The target is a peptide chain release factor domain-containing protein from Gammaproteobacteria.

Target sequence: MKPSIVAKLEALQERHEEVQALLGDAGVIADQDRFRALSREYAQLTDVSRCFLAWRQVQDDLATAEMMLDDPEMREMAQEEIKEARGRLSELEQQLQILLLPKDPDDERDCFLEVRAGTGGDEAALFAGDLFRMYSRRAAGASRS

Starting minibinder: MSERLRRLLEEFREIMEELMEEFRRALEEAGAGDPARKKEIYLEFIAEAAHALDRFAAENDATAEEAEELDDEAAEAMREAMREWLEAIR

A model of the two together, with the target as the first chain:
Amino acid sequence: MKPSIVAKLEALQERHEEVQALLGDAGVIADQDRFRALSREYAQLTDVSRCFLAWRQVQDDLATAEMMLDDPEMREMAQEEIKEARGRLSELEQQLQILLLPKDPDDERDCFLEVRAGTGGDEAALFAGDLFRMYSRRAAGASRS
Amino acid sequence: MSERLRRLLEEFREIMEELMEEFRRALEEAGAGDPARKKEIYLEFIAEAAHALDRFAAENDATAEEAEELDDEAAEAMREAMREWLEAIR
Repeated sequence: MKPSIVAKLEALQERHEEVQALLGDAGVIADQDRFRALSREYAQLTDVSRCFLAWRQVQDDLATAEMMLDDPEMREMAQEEIKEARGRLSELEQQLQILLLPKDPDDERDCFLEVRAGTGGDEAALFAGDLFRMYSRRAAGASRS
Repeated sequence: MSERLRRLLEEFREIMEELMEEFRRALEEAGAGDPARKKEIYLEFIAEAAHALDRFAAENDATAEEAEELDDEAAEAMREAMREWLEAIR
């Protein structure tokens, strides 16, 4: 996965932690629209964070398996582990790309292309903002008894 | 309110009540003196309620108006969980 995408996912993980702190803040609690918006952002960032942590774990497992290739007794097992880990990384990277896209189906292909070409920070923030705006638009616009 | 919306709200409230019951049980099991664990339990509920909202709205092809009402239900449950979490750590 491109270093720029990894940096973007790390920034989203930092935002995930920030939102966790805000969801316990008394001032945020008193603001119903803001609390709703943060709760939805948190749920979406939790999906990205879980997938990214799984990706990191499989990266570590792959590195371990690659080190085992130097052991003749472990080589065949290591080769099989490497194959499985690479397949799993491909799946997780596909999931992360989907999670980084806006929900509009027509924009999903365009966002994939931008993610491959652009700086990682702007694209992750845009994706999270689009999902957040979709739910927050209703929360911010609806003041209901 | 349409009969469909009433049915959707009733079904969704059952889902939220189930999540809330699990949340309350987890808070009780955490016991006194573990506020970090209780915060984790609260945040897990927030994420689960938001995911349940999305899943339920999608499964039922909720209209924009219906999704807004379901969203209000989820938000109310989340605020209730927050109040209970804050009380549990006092």

Every structure and outcome here comes from a computed prediction of the interface, with nothing measured in a lab.

The first candidate carries A57V, in the binder's second helix, and computed binding stays about level. Neither alanine nor the larger valine keeps a steady contact with the target. The binder does shift, gaining salt bridges from its Asp54 to target Arg40 and from its Asp71 to target Arg36, while losing some packing, including that of its Ile46 against target Tyr42. These changes may offset each other, and the starting design remains the current lead.

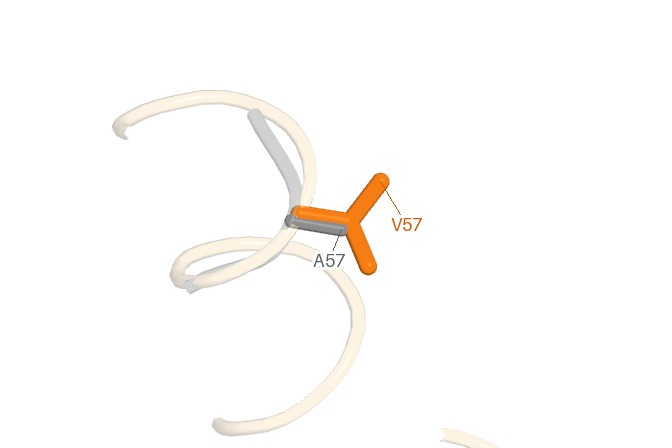
A57V, with the old side chain in gray and the new one in orange; target residues, blue in these close-ups, are too distant to appear here. Here and below, any dashes link polar atoms that lie close in one sampled model; the description keeps to bonds found in a majority of the models.

L43W, also in the second helix, is predicted to be harmful. The binder's Leu43 nestles against Gln20, Leu23 and Tyr42 of the target, whereas the tryptophan version cannot be placed on the target with confidence. A large, rigid double ring is probably too much for a spot that leucine fits, so Leu43 stays.

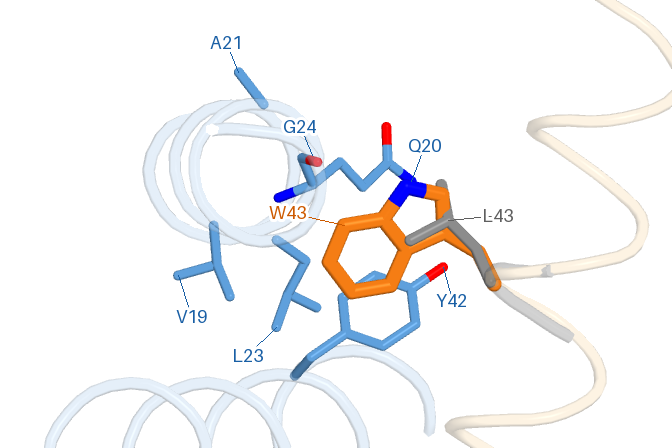
L43W, with target residues including Gln20, Leu23 and Tyr42.

With I46M, one turn along the same helix, predicted affinity falls. The binder's Ile46 rests on target Ser39 and Tyr42, and methionine leaves no reliable model of the complex. Both side chains are hydrophobic, which suggests that shape matters: compact, branched isoleucine may fill this space better than a long, flexible chain. The replacement is dropped.

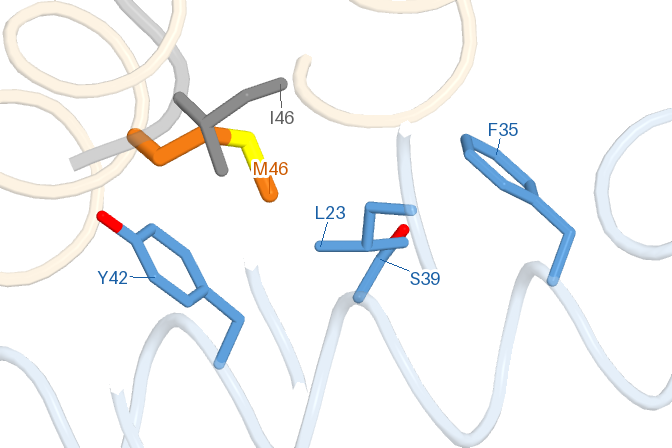
I46M beside target Leu23, Phe35, Ser39 and Tyr42.

Over in the third helix, D71I is disfavored by the calculation. The binder's Asp71 lies against target Arg40 and forms a salt bridge with it, an attraction between opposite charges. With isoleucine, the binder's placement becomes uncertain. The likely cost is putting an oily group where a negative charge complemented the arginine, and the current lead keeps its aspartate.

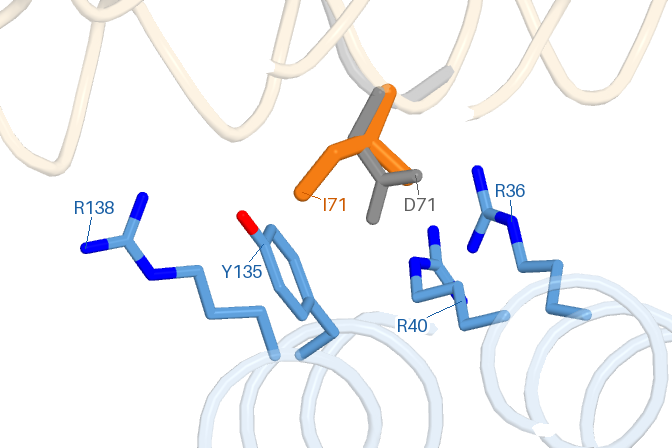
D71I with target Arg36, Arg40, Tyr135 and Arg138.

Next door, D72R is predicted to be tolerated, with no real gain or loss. The binder's Asp72 forms a salt bridge with target Arg36, and arginine puts a positive charge beside that positive residue. This would ordinarily be costly, but the binder moves and its Asp71 picks up a salt bridge to Arg36, plausibly covering for its neighbor. The current lead is unchanged.

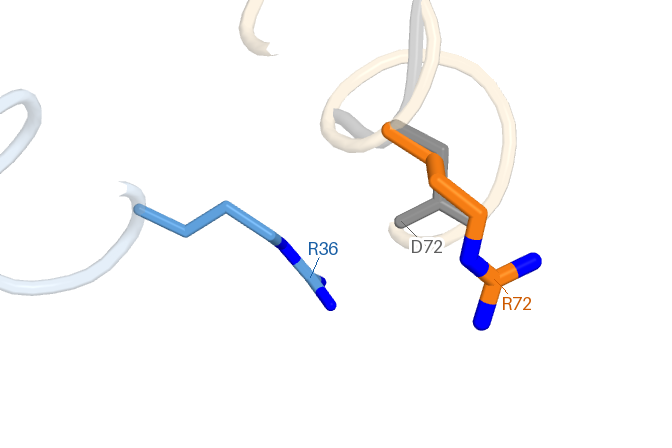
D72R next to target Arg36.

The next candidate combines H51F/L86V, and computed binding goes down. In the binder's second helix, His51 hydrogen-bonds to the backbone of target Ala43 and to target Asp47, which it also leans against. The binder's Leu86, in the third helix, has no lasting target contact. The pair yields no dependable bound structure. Phenylalanine's inability to make histidine's hydrogen bonds is a reasonable explanation, although the two replacements cannot be separated here. Neither is kept.

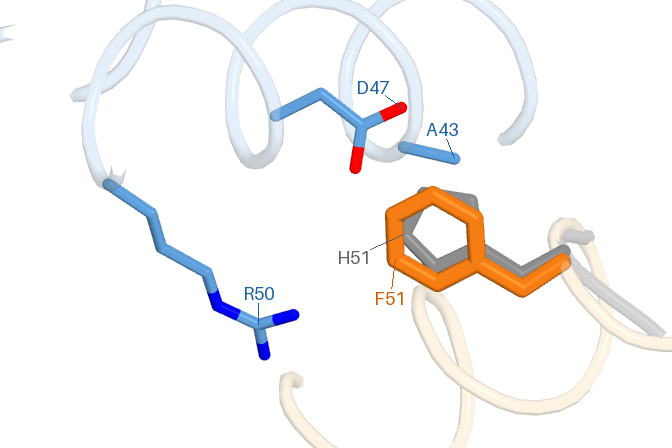
H51F with target Ala43, Asp47 and Arg50.

D71Y/D72R is predicted to be damaging. It removes the neighboring binder aspartates that pair with target Arg40 and Arg36, and it is no longer clear how the proteins would meet. Since D72R alone is tolerated in this same design, the trouble seems to come from adding D71Y. That fits the idea that Asp71 can cover for Asp72, which an uncharged tyrosine would do poorly. Both aspartates stay.

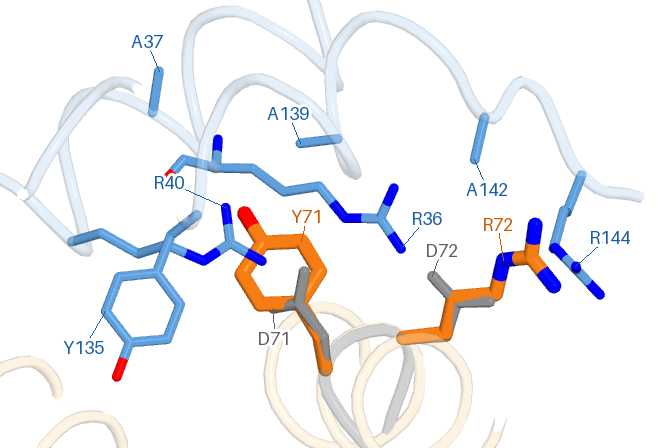
D71Y/D72R, with target residues including Arg36, Arg40 and Tyr135.

With A47L, in the second helix, predicted affinity rises sharply. The binder's small Ala47 touches target Tyr42, while leucine reaches target Ala43 and Thr46 instead. A salt bridge also appears between binder Glu44 and target Arg50. Alanine seems to leave room along this target helix that a larger hydrophobic side chain can fill, and the new charge pair may add to the effect. This candidate becomes the current lead.

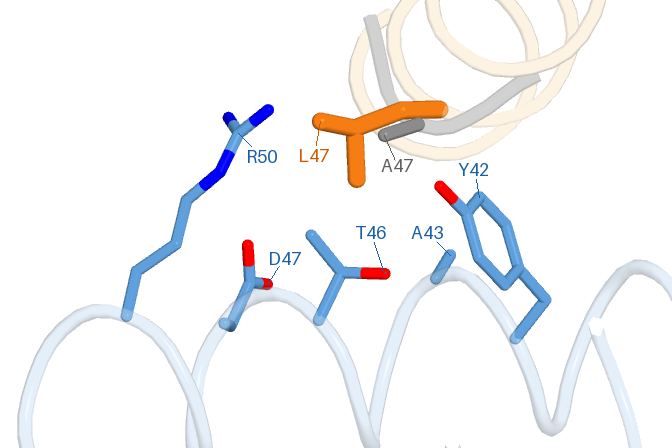
A47L with target Tyr42, Ala43, Thr46, Asp47 and Arg50.

L43K, made on that new background, is strongly disfavored by the calculation. Leucine at binder position 43 sits against target Gln20, Leu23 and Tyr42, and lysine gives no trustworthy arrangement of the complex. Burying a charge on this largely nonpolar patch is probably expensive. Together with the tryptophan result, this suggests that the position needs both hydrophobic character and moderate size. Leu43 is retained.

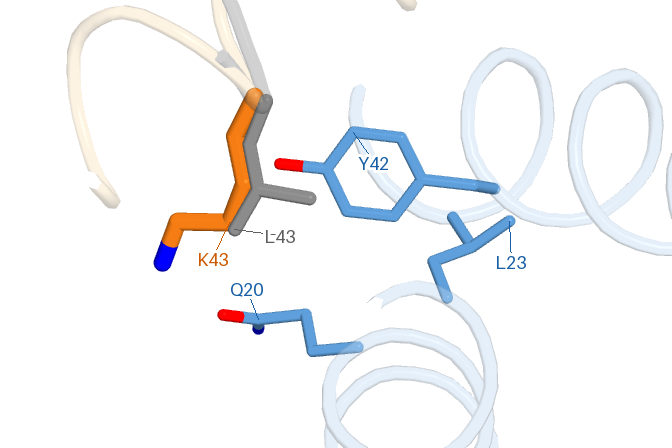
L43K beside target Gln20, Leu23 and Tyr42.

For K39Y/I46Y, both in the second helix, computed binding goes down steeply. In the current lead, Lys39 only grazes target Gln20 and Ala21, while Ile46 is seated on target Ser39 and Tyr42. Where the double-tyrosine binder would sit is unresolved. A bulky ring may crowd position 46, where methionine also fares poorly, but a contribution from K39Y cannot be excluded. The pair is set aside.

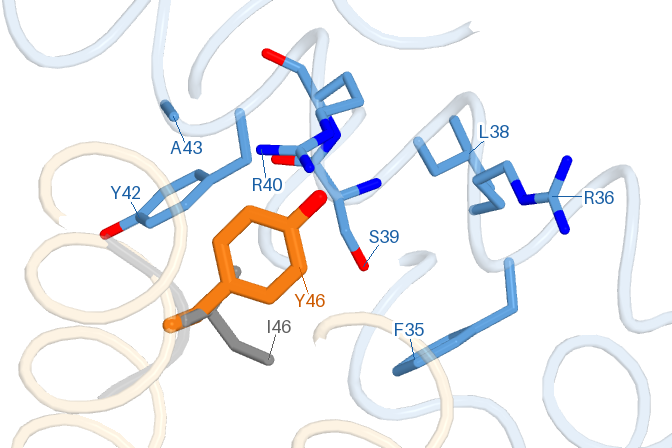
I46Y, with target residues including Phe35, Ser39 and Tyr42.

In the third helix, D71N/M78V is predicted to be very harmful. The binder's Asp71 supplies the salt bridge to target Arg40, and its Met78 lies across target Phe35 and Ser39. The new contacts cannot be modelled reliably. Asparagine has aspartate's shape without its charge, and valine lacks methionine's reach, so either replacement or both could be responsible. Neither goes forward.

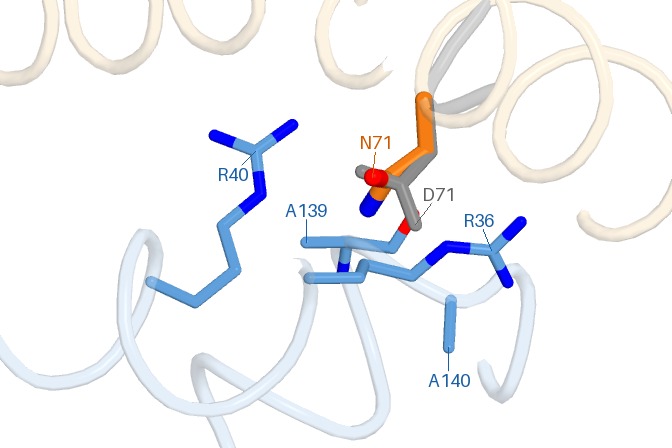
D71N with target Arg36, Arg40, Ala139 and Ala140.

K39H/H51L returns to the second helix, and predicted affinity falls a long way. The binder's Lys39 merely brushes the target, but its His51 presses against target Asp47 and hydrogen-bonds to it. No convincing complex emerges for this candidate. Leucine, like phenylalanine earlier, offers that aspartate no hydrogen bond, so the results hint that position 51 needs a polar group, though both involve a second replacement. The current lead stands.

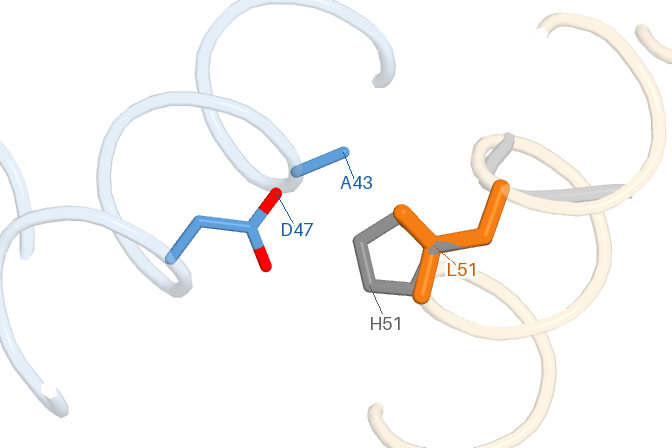
H51L beside target Ala43 and Asp47.

R79L, in the third helix, is predicted to be harmless but brings no advantage. The binder's Arg79 lies against target Gln32 and Phe35, and leucine keeps the same partners as the binder shifts. Arginine probably contributes here through the hydrocarbon stretch of its side chain, a job leucine can also do. The current lead keeps Arg79.

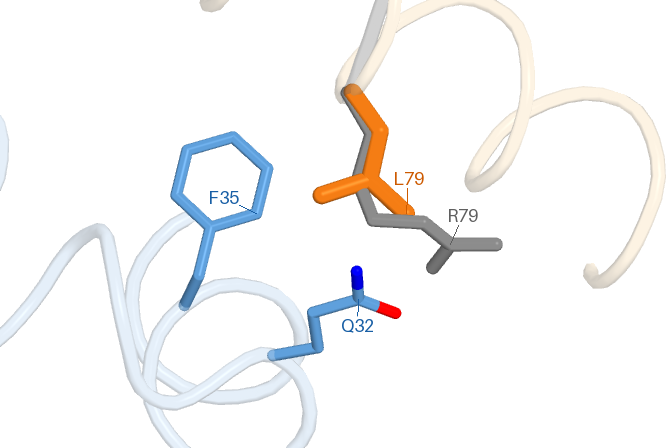
R79L with target Gln32 and Phe35.

E69R, nearer the beginning of that helix, leaves predicted affinity essentially unchanged. The binder's position adjusts, but neither glutamate nor arginine consistently touches the target, which may be why even a charge reversal matters so little. It is not carried forward.

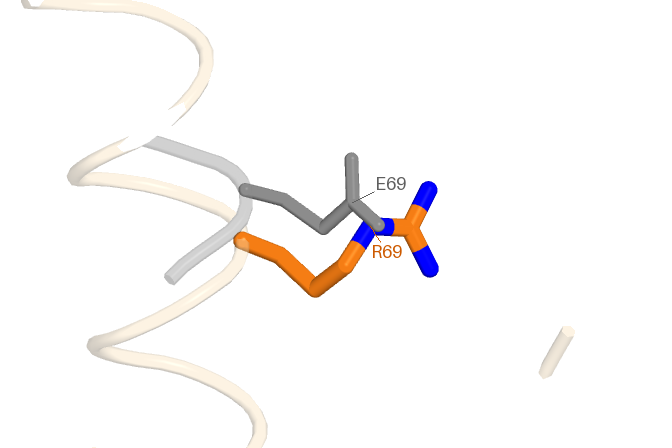
E69R, with no target residue near enough to be drawn.

The combination A57V/A75V is favored by the calculation. Binder position 57, in the second helix, still has no steady target contact. At position 75, in the third, valine rests against target Arg36 as alanine did, and the binder as a whole shifts. Valine may cover more of that arginine's hydrocarbon stem. The neutral result for A57V in the starting design points toward A75V, but A75V is never tested alone, and the two could work together. Both enter the current lead.

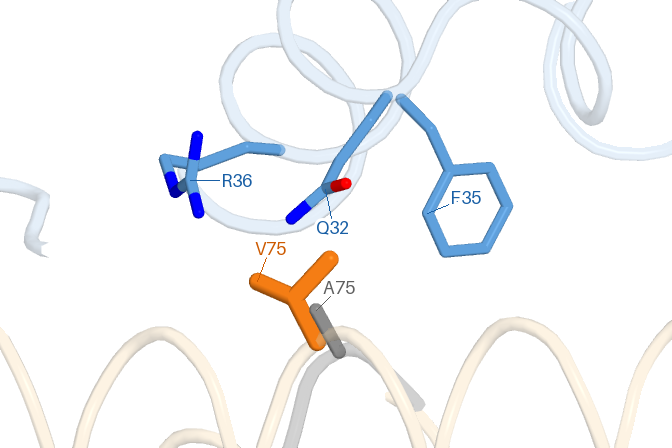
A75V with target Gln32, Phe35 and Arg36.

With L47V, back in the second helix, computed binding goes up. Leucine contacts target Ala43 and Thr46, whereas valine keeps Thr46 and trades Ala43 for target Tyr42. The binder resettles, and its Ile46 loses touch with that tyrosine. Valine appears to be a useful middle size, large enough to reach Thr46 as leucine does and compact enough to sit against Tyr42 as alanine does. This candidate takes over as the current lead.

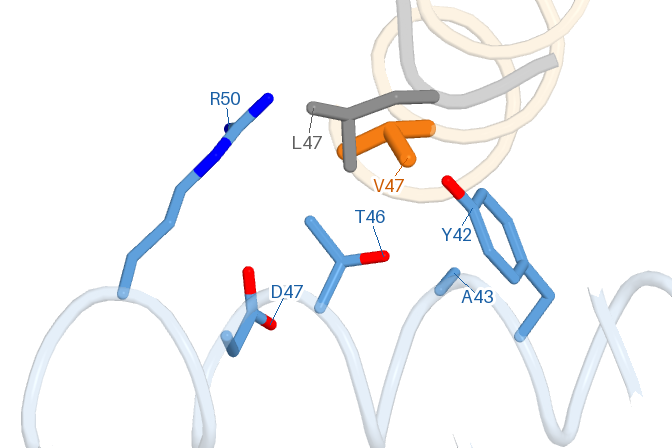
L47V with target Tyr42, Ala43, Thr46, Asp47 and Arg50.

The best design overall therefore differs from the start by A47V/A57V/A75V. Its predicted binding is far better than that of the starting design, and its interface is modelled with confidence.

Final sequence: MSERLRRLLEEFREIMEELMEEFRRALEEAGAGDPARKKEIYLEFIVEAAHALDRFVAENDATAEEAEELDDEAVEAMREAMREWLEAIR

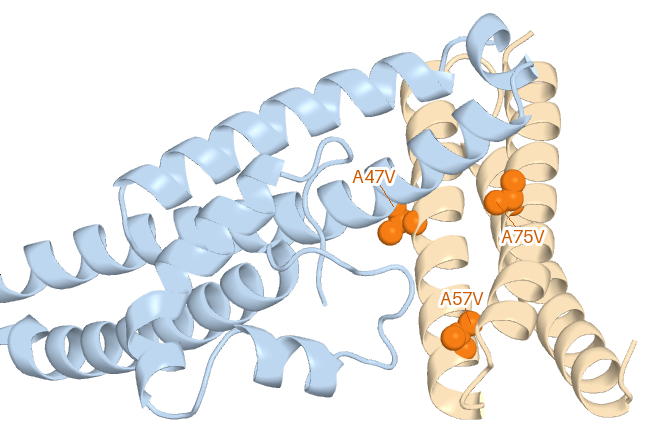
The whole final complex, with the target in pale blue, the binder in pale orange and the side chains that differ from the start as orange spheres.

For this target, the predictions favor closely fitted hydrophobic side chains along the binder's second helix. Leu43 meets target Gln20, Leu23 and Tyr42, Ile46 meets target Leu23 and Ser39, and Val47 meets target Tyr42 and Thr46. At position 47, valine ranks above leucine, and leucine far above alanine. Hydrogen bonds flank this patch, from the binder's own Tyr42 to the backbone of target Leu23 and from its His51 to target Asp47.

On the third helix, the predictions favor negative charge facing target Arg36 and Arg40, above all at binder Asp71, with Val75 lying against Arg36. Farther along, the binder's Met78, Arg79 and Met82 gather around target Phe35, and its Trp85 and Leu86 touch target Gly24 and Ala26, respectively. There is some freedom at binder positions 57, 69, 72 and 79, where the single replacements make little computed difference.

The changes to avoid, by these calculations, are a bulky ring or a positive charge at binder position 43, methionine and probably tyrosine at 46, and loss of the negative charge at 71. A nonpolar side chain at 51 or a shorter one at 78 also looks risky, although that evidence comes only from paired replacements.